# Mutating a nanobody against T3SS (YopN, CesT) and YbjN peptide-binding chaperone 1

Target, from Isoptericola sp. b441: MNDDPRETTMGQTHDERSQAAVPRPRRTATWQELESDLAGFPVQTGRPGDRLCDEVPADVANPPSPEPEPPLAIMPADRDALARLVHDVVREQTGTDPTIDDDGDIALTHLSQPVWVRARHDQPAVEIFARIAHDVYSRRQAAVEIGLLNRDRTWVRWVLRDRAVWQQLTLPGAPFAPAVLTAMLTVFMETIDETRDDLTLRLGATVA

Starting nanobody, numbered sequentially rather than by an antibody scheme: EVQLVESGGGLVQAGGSLRLSCVASGITIDKHFMAWYRQPPGNERDWVATIVMGYIFYADSVKGRFTVSRDNAKNTLYLQMNSLEPEDTATYYCWDFQEDIWGQGTLVTVSS

The two are predicted to dock like this:
Amino acid sequence: MNDDPRETTMGQTHDERSQAAVPRPRRTATWQELESDLAGFPVQTGRPGDRLCDEVPADVANPPSPEPEPPLAIMPADRDALARLVHDVVREQTGTDPTIDDDGDIALTHLSQPVWVRARHDQPAVEIFARIAHDVYSRRQAAVEIGLLNRDRTWVRWVLRDRAVWQQLTLPGAPFAPAVLTAMLTVFMETIDETRDDLTLRLGATVA
Amino acid sequence: EVQLVESGGGLVQAGGSLRLSCVASGITIDKHFMAWYRQPPGNERDWVATIVMGYIFYADSVKGRFTVSRDNAKNTLYLQMNSLEPEDTATYYCWDFQEDIWGQGTLVTVSS
């Protein structure tokens, strides 16, 4: 939904919730294509020769920790199975039972604003997303600032939609790895801490 | 423009080894979710392995025989395939999840 500043009244929640239509990356596989792949794939488990490393993303590496138990990777049978796996990770990471809203999205709060997590319906992927700023006056200025952020940041992407800036992060859901989602949630939340207020100020927009 | 170019395929006898390369341009490979897939002749594309951050996952059919690695200086992803079996015969593709880009593929034929 276009978030027209003159149309925006306080509490127009459908605009925030309709962000299910936030631009998504091009599709590489559908759930149907994945179902064909899954027919031969059992759930990946931690075998001794096949451990995953829990490495820091930056190449400035600490010495590797002792080899931990390998994180599980799971091939979800369908979108609903992926959604349940995602919910389990978020519950464990937050220590709470997070709300699943009417759209089927997991609703979280960070830095006094909503953050959502969903299993996508169109491909086996998990999306984390949040509105960072709204009432953006200059689309050209926003495009410049977003371009700089998108060039400089690895995992998180920003998009301008209907005069609102959205932060999003999409990761593969097939196979699904709980440790990857845990790490990406942390990255996503820290990115809000690091960028939201400065970006909003630069754009003369309203935070969150 | 993002491009992925696979190489290293060929004919090999069962029990043999090959190393596939996927050279990336337009992206920094260690900053993306990358995967290997394969398409056996006349069949659908099968997942082989995924590398994301420092995590690497393998399909059960290749676990213990195949190893993914990367060389960041050359912006190249590798698939080391050992103990090859005729069932490994396929065109092998690398894939960038974020860009939704596939390479052109490299054919591996494993003879009995």

Every structure and every effect on binding described here is computed, not measured.

## F57V

Does F57V, in the binder's CDR2, strengthen, weaken or preserve binding to the target?

Prediction: It weakens binding, by this estimate.

The binder's F57 rests against target residues A73, A177 and V180. Valine keeps only A73, probably because it is too short to reach across this patch. The binder also shifts, bringing its E44 near the target's D37, where the like charges may add a penalty. The starting design remains the running best.

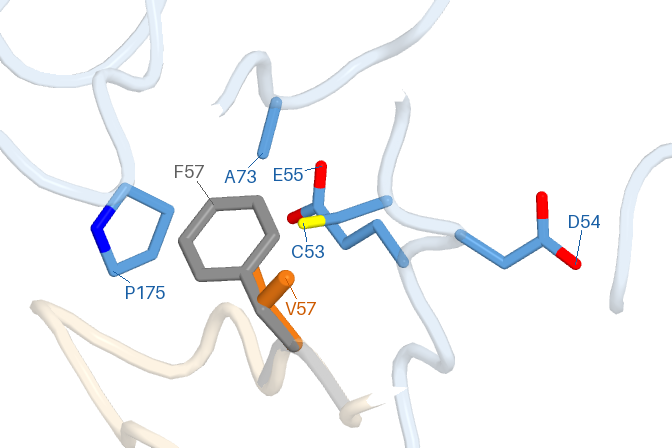
F57V near target A73 and P175, with the old side chain in gray, the new one in orange and target residues in blue. The close-ups each come from a single predicted structure, whose polar contacts are dashed; the description keeps to bonds found in a majority of the models.

## F97D

Is it true that F97D, in CDR3, would leave binding unaffected?

Prediction: No, binding would drop sharply.

The binder's F97 lies on the target's strand residues A125, T170, L171 and P172. With aspartate there, the binder cannot be placed reliably on the target. A small, charged group is likely a poor substitute for a ring on this mostly nonpolar surface, and F97 stays.

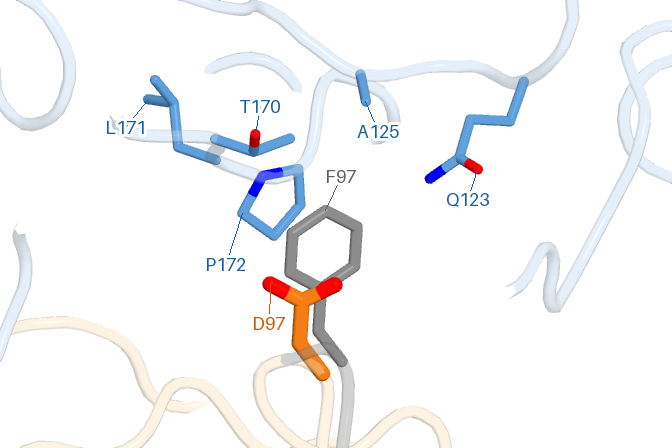
F97D with target A125, T170, L171 and P172.

## Y55F

Does Y55F, in CDR2, leave the target bound more firmly than the running best does?

Prediction: Yes, more firmly.

The binder's Y55 touches target P71, A179 and V180. Phenylalanine keeps these and adds A183, suggesting that a ring without the hydroxyl suits this nonpolar helix face better. As the pose adjusts, binder F33 also meets target V180, and binder V52 meets target W155. Y55F is carried forward.

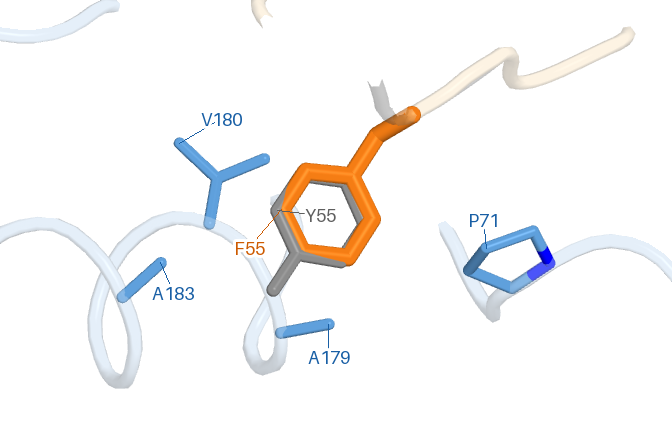
Y55F with target P71, A179, V180 and A183.

## H32M

What is the best estimate for H32M, in CDR1: stronger, weaker or unchanged binding?

Prediction: Weaker than the running best.

Histidine and methionine both only graze the target's W155, yet the mutant takes up a different pose. The local contacts do not explain the loss, though H32 may help shape the binder's loop. The mutation is set aside.

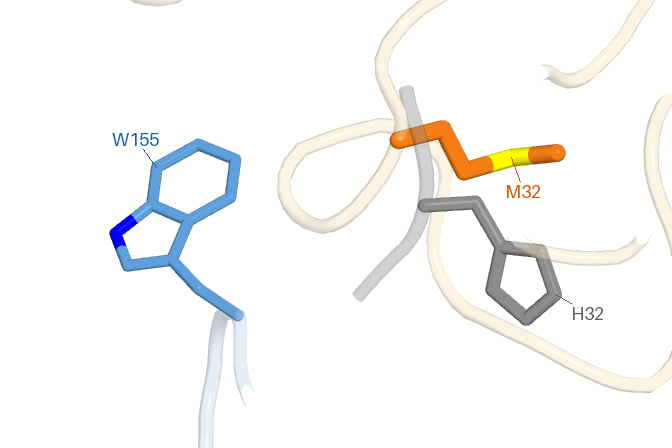
H32M beside target W155.

## G54E

Would binding be unaffected by G54E, in CDR2?

Prediction: No, binding would rise.

Neither glycine nor glutamate makes a lasting contact with the target, so no direct interaction accounts for the gain. The pose moves, and an indirect effect on the binder's neighboring M53 and F55 is one possibility. G54E joins Y55F in the running best.

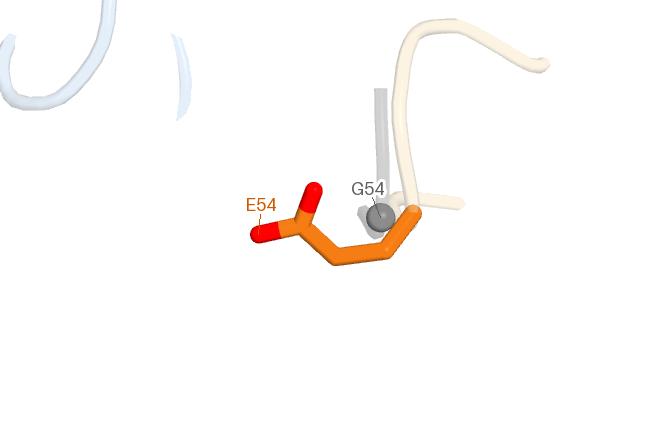
G54E, with no target residue near enough to be drawn.

## F97Y

Is the target held more firmly with F97Y, in CDR3?

Prediction: No, less firmly.

Tyrosine stays against target L171 and P172, but the binder shifts and the ring loses A125 and T170. The only chemical addition is a hydroxyl, which suggests that this site has trouble accommodating extra length or polarity at the ring's tip. F97 is retained.

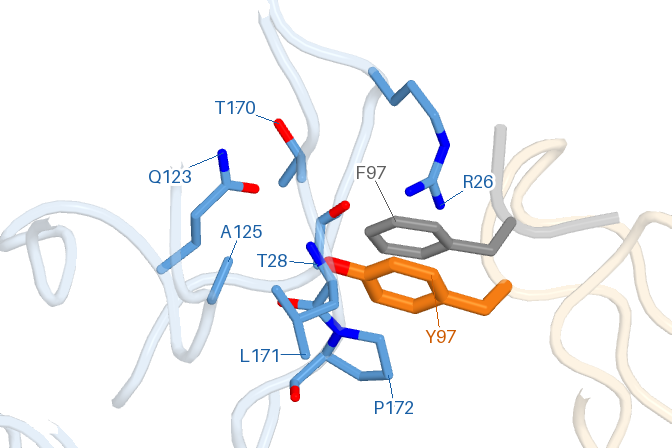
F97Y with target Q123, A125, T170, L171 and P172.

## M53Q

Would you expect M53Q, in CDR2, to strengthen, weaken or preserve binding?

Prediction: It weakens binding greatly.

In the running best, the binder's M53 nestles against target W155 and M184. Glutamine, in a shifted pose, keeps W155 alone. The side chains are similar in length, so the likely difficulty is putting a polar amide against a hydrophobic surface, where it gives up water for little in return. The mutant is dropped.

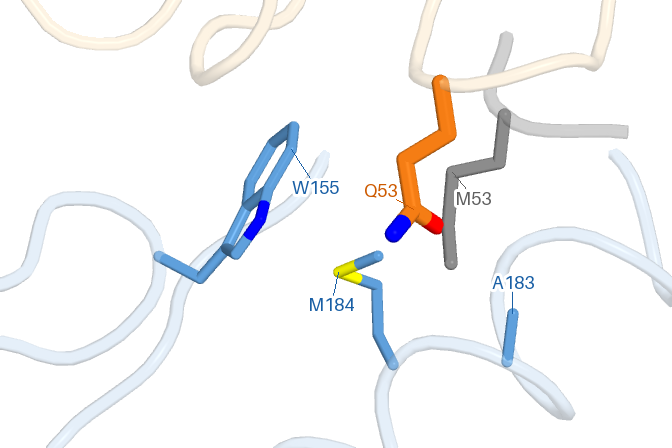
M53Q with target W155, A183 and M184.

## V52W

Is it true that V52W, in CDR2, would make no difference to binding?

Prediction: No, binding would fall steeply.

The binder's V52 fits against target W155 and V180. The tryptophan mutant yields no dependable pose from which to read new contacts. Both side chains are hydrophobic, so the plausible cause is size, with the indole crowding a space that suits valine. V52 stays.

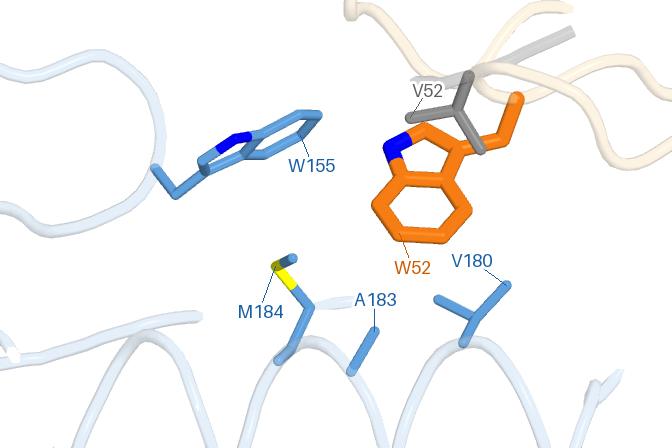
V52W with target W155, V180, A183 and M184.

## A59H

Does A59H, in CDR2, give a firmer hold on the target than the running best has?

Prediction: No, the hold is about as firm.

Neither alanine nor histidine engages the target consistently. The position appears to lie outside the working interface, which would explain why a larger, more polar residue makes little difference. The mutation is not carried forward.

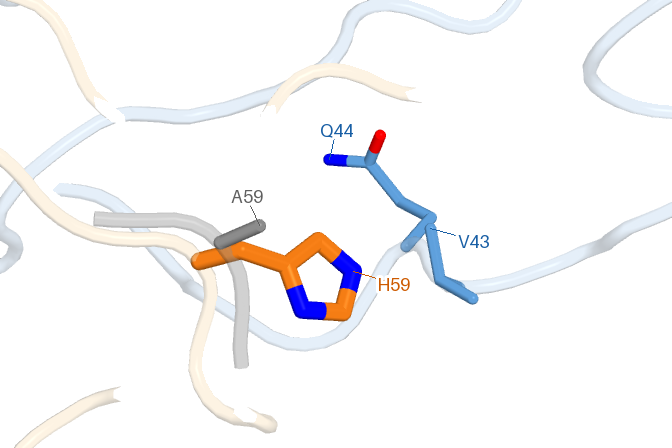
A59H with target V43 and Q44.

## M53H

Does M53H, in CDR2, strengthen binding, weaken it or leave it as it is?

Prediction: It weakens binding by a wide margin.

Where methionine leans on target W155 and M184, histidine only brushes W155, and the binder moves. Its rigid, polar ring seems unable to follow this nonpolar surface as a flexible methionine can. The running best keeps M53.

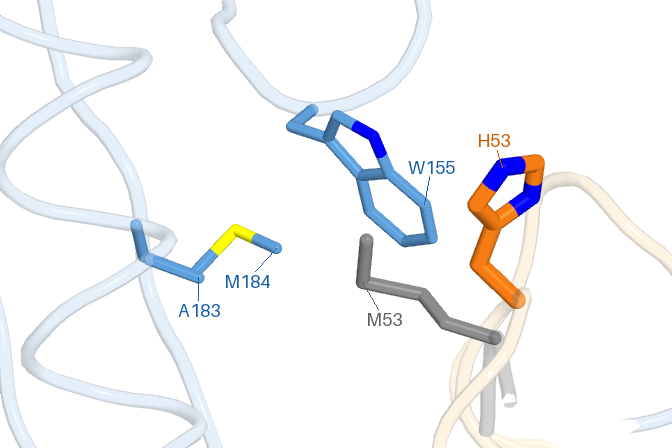
M53H with target W155, A183 and M184.

## F57L

Would F57L, in CDR2, leave binding where it is?

Prediction: No, binding would rise.

In the running best, binder F57 contacts target P71, L72, A73, A177 and V180. Leucine keeps just P71 and A177 in an adjusted pose, so the extent of contact does not explain the gain. It may let the binder settle more comfortably while still reaching A177, which valine misses in the starting design. F57L is carried forward with Y55F and G54E.

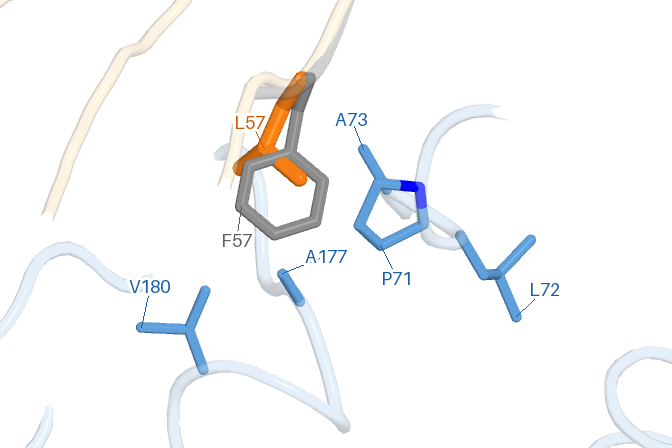
F57L with target P71, L72, A73, A177 and V180.

## F97V

Is the target bound more firmly after F97V, in CDR3?

Prediction: No, far less firmly.

Valine touches target T170, L171 and P172, just as phenylalanine does in the running best, but the binder adopts a different pose. One reading is that the smaller side chain reaches these partners only by repositioning the whole binder. Hydrophobicity alone seems insufficient here, and F97 stays.

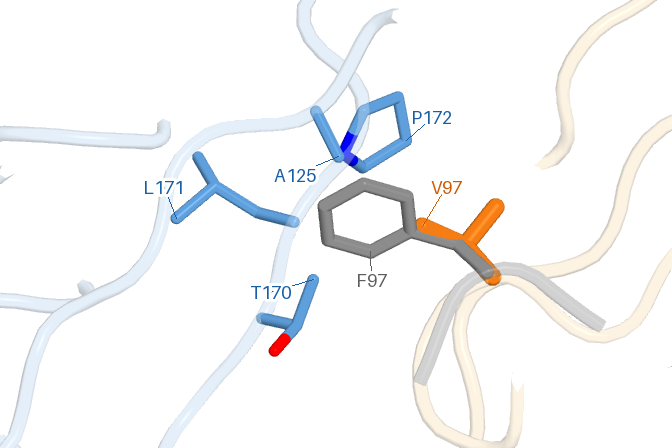
F97V with target A125, T170, L171 and P172.

## F55L

What is the best estimate for F55L, in CDR2: is binding strengthened, weakened or preserved?

Prediction: Weakened, by this estimate.

The binder's F55 spans A179, V180 and A183 on the target helix. Leucine loses A183 as the pose shifts. Tyrosine also lacks that contact, which supports the idea that reaching A183 is part of phenylalanine's advantage. F55 is retained.

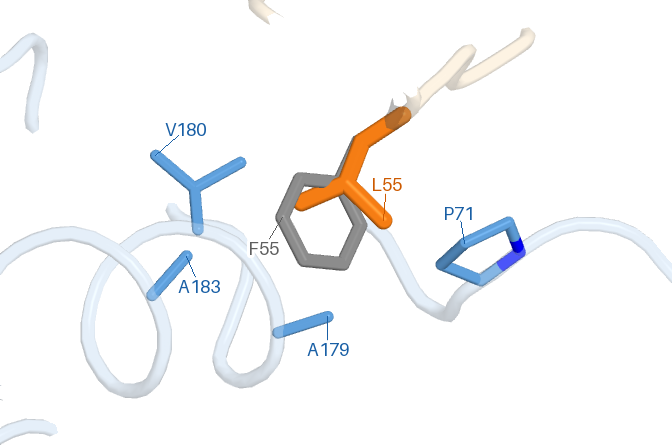
F55L with target P71, A179, V180 and A183.

## M53V

Is it true that binding would be indifferent to M53V, in CDR2?

Prediction: No, binding would drop.

Valine preserves the contact with target W155 but gives up M184, and the binder shifts. It is nonpolar, which may be why it costs less than glutamine or histidine, but it appears too short to do methionine's whole job. The running best is unchanged.

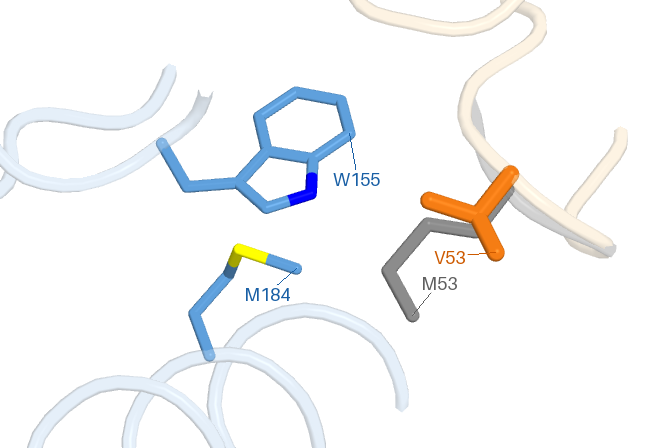
M53V with target W155 and M184.

## M53T

Does M53T, in CDR2, hold the target more firmly than the running best does?

Prediction: No, less firmly.

Threonine also keeps target W155 and loses M184. The altered pose brings binder L57 onto target A73, without making up the difference. Despite its hydroxyl, threonine fares much like the similarly shaped valine, so polarity may cost less on a short side chain that reaches less deeply into the site. M53 stays.

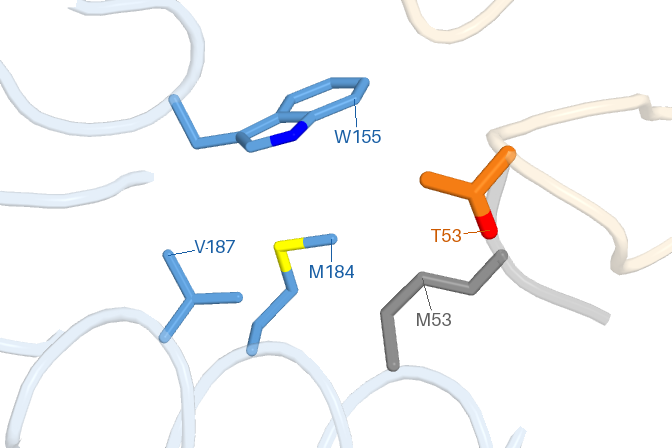
M53T with target W155, M184 and V187.

## D100N

Would you expect D100N, in CDR3, to strengthen, weaken or preserve binding?

Prediction: It roughly preserves binding.

In the running best, the binder's D100 has no persistent partner on the target. Neutral asparagine meets target R27 and T28 in a shifted pose, but these contacts, away from the hydrophobic patch, bring no clear predicted benefit. The mutation is not kept.

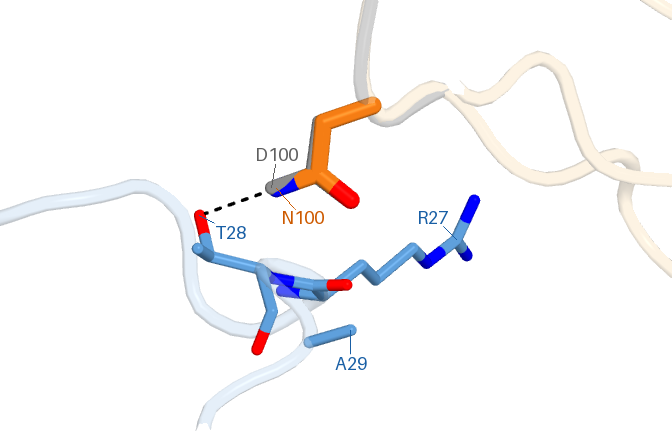
D100N with target R27, T28 and A29.

## M53F

Would M53F, in CDR2, leave binding unaffected?

Prediction: No, binding would drop.

Phenylalanine retains methionine's contacts with target W155 and M184 and adds A183, so lost contact at this position cannot be the explanation. The pose shifts, and the bulky, rigid ring may be accommodated at some cost to the overall fit. M53 is retained.

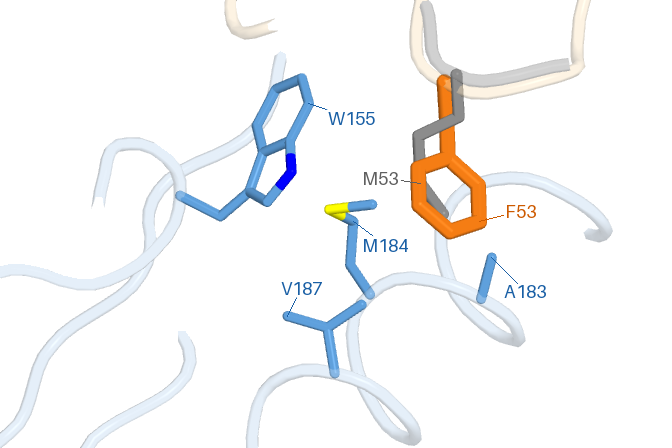
M53F with target W155, A183, M184 and V187.

## G54E, Y55F and F57L together

The best design overall carries G54E, Y55F and F57L, all in CDR2. It is predicted to bind far better than the starting nanobody, and its interface is modelled with confidence.

Final sequence: EVQLVESGGGLVQAGGSLRLSCVASGITIDKHFMAWYRQPPGNERDWVATIVMEFILYADSVKGRFTVSRDNAKNTLYLQMNSLEPEDTATYYCWDFQEDIWGQGTLVTVSS

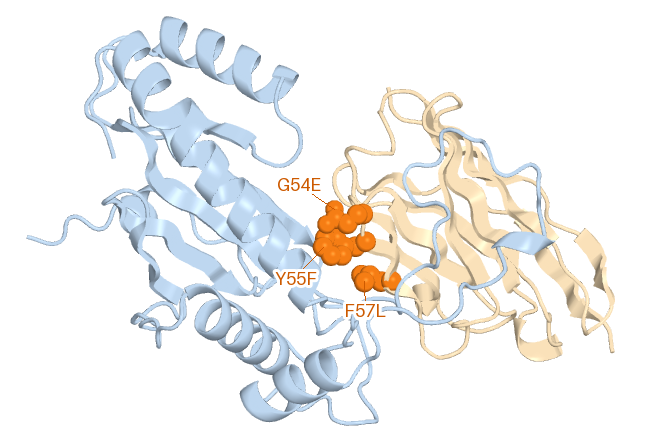
The whole final complex, with the target in pale blue, the binder in pale orange and the side chains changed by G54E, Y55F and F57L as orange spheres.

The predictions favor a binder that covers this target's hydrophobic surface with nonpolar side chains of well-matched size. On the target's strand at T170, L171 and P172, they favor phenylalanine at binder position 97 over tyrosine, and strongly over valine or aspartate. Against target W155 and M184, they favor the long, flexible methionine at position 53 over every alternative tried.

Elsewhere in CDR2, the preferred residues are a compact valine at 52 against target W155 and V180, phenylalanine at 55 along the target helix at A179, V180 and A183, and leucine at 57 against target P71 and A177. Glutamate is favored over glycine at 54, for reasons the contacts do not reveal. The binder's K31, F33 and W47 complete the modelled interface, with F33 bridging the target's W155, strand and helix, but their alternatives are untested.

The predictions argue against adding polarity or charge at binder positions 53, 55 and 97, against shrinking those side chains or cutting 57 down to valine, and against bulky rings at 52 or 53. They also favor keeping histidine over methionine at 32, while the mutations tried at 59 and 100 matter little. Throughout, how well a side chain fits appears to count for more than how many target residues it touches.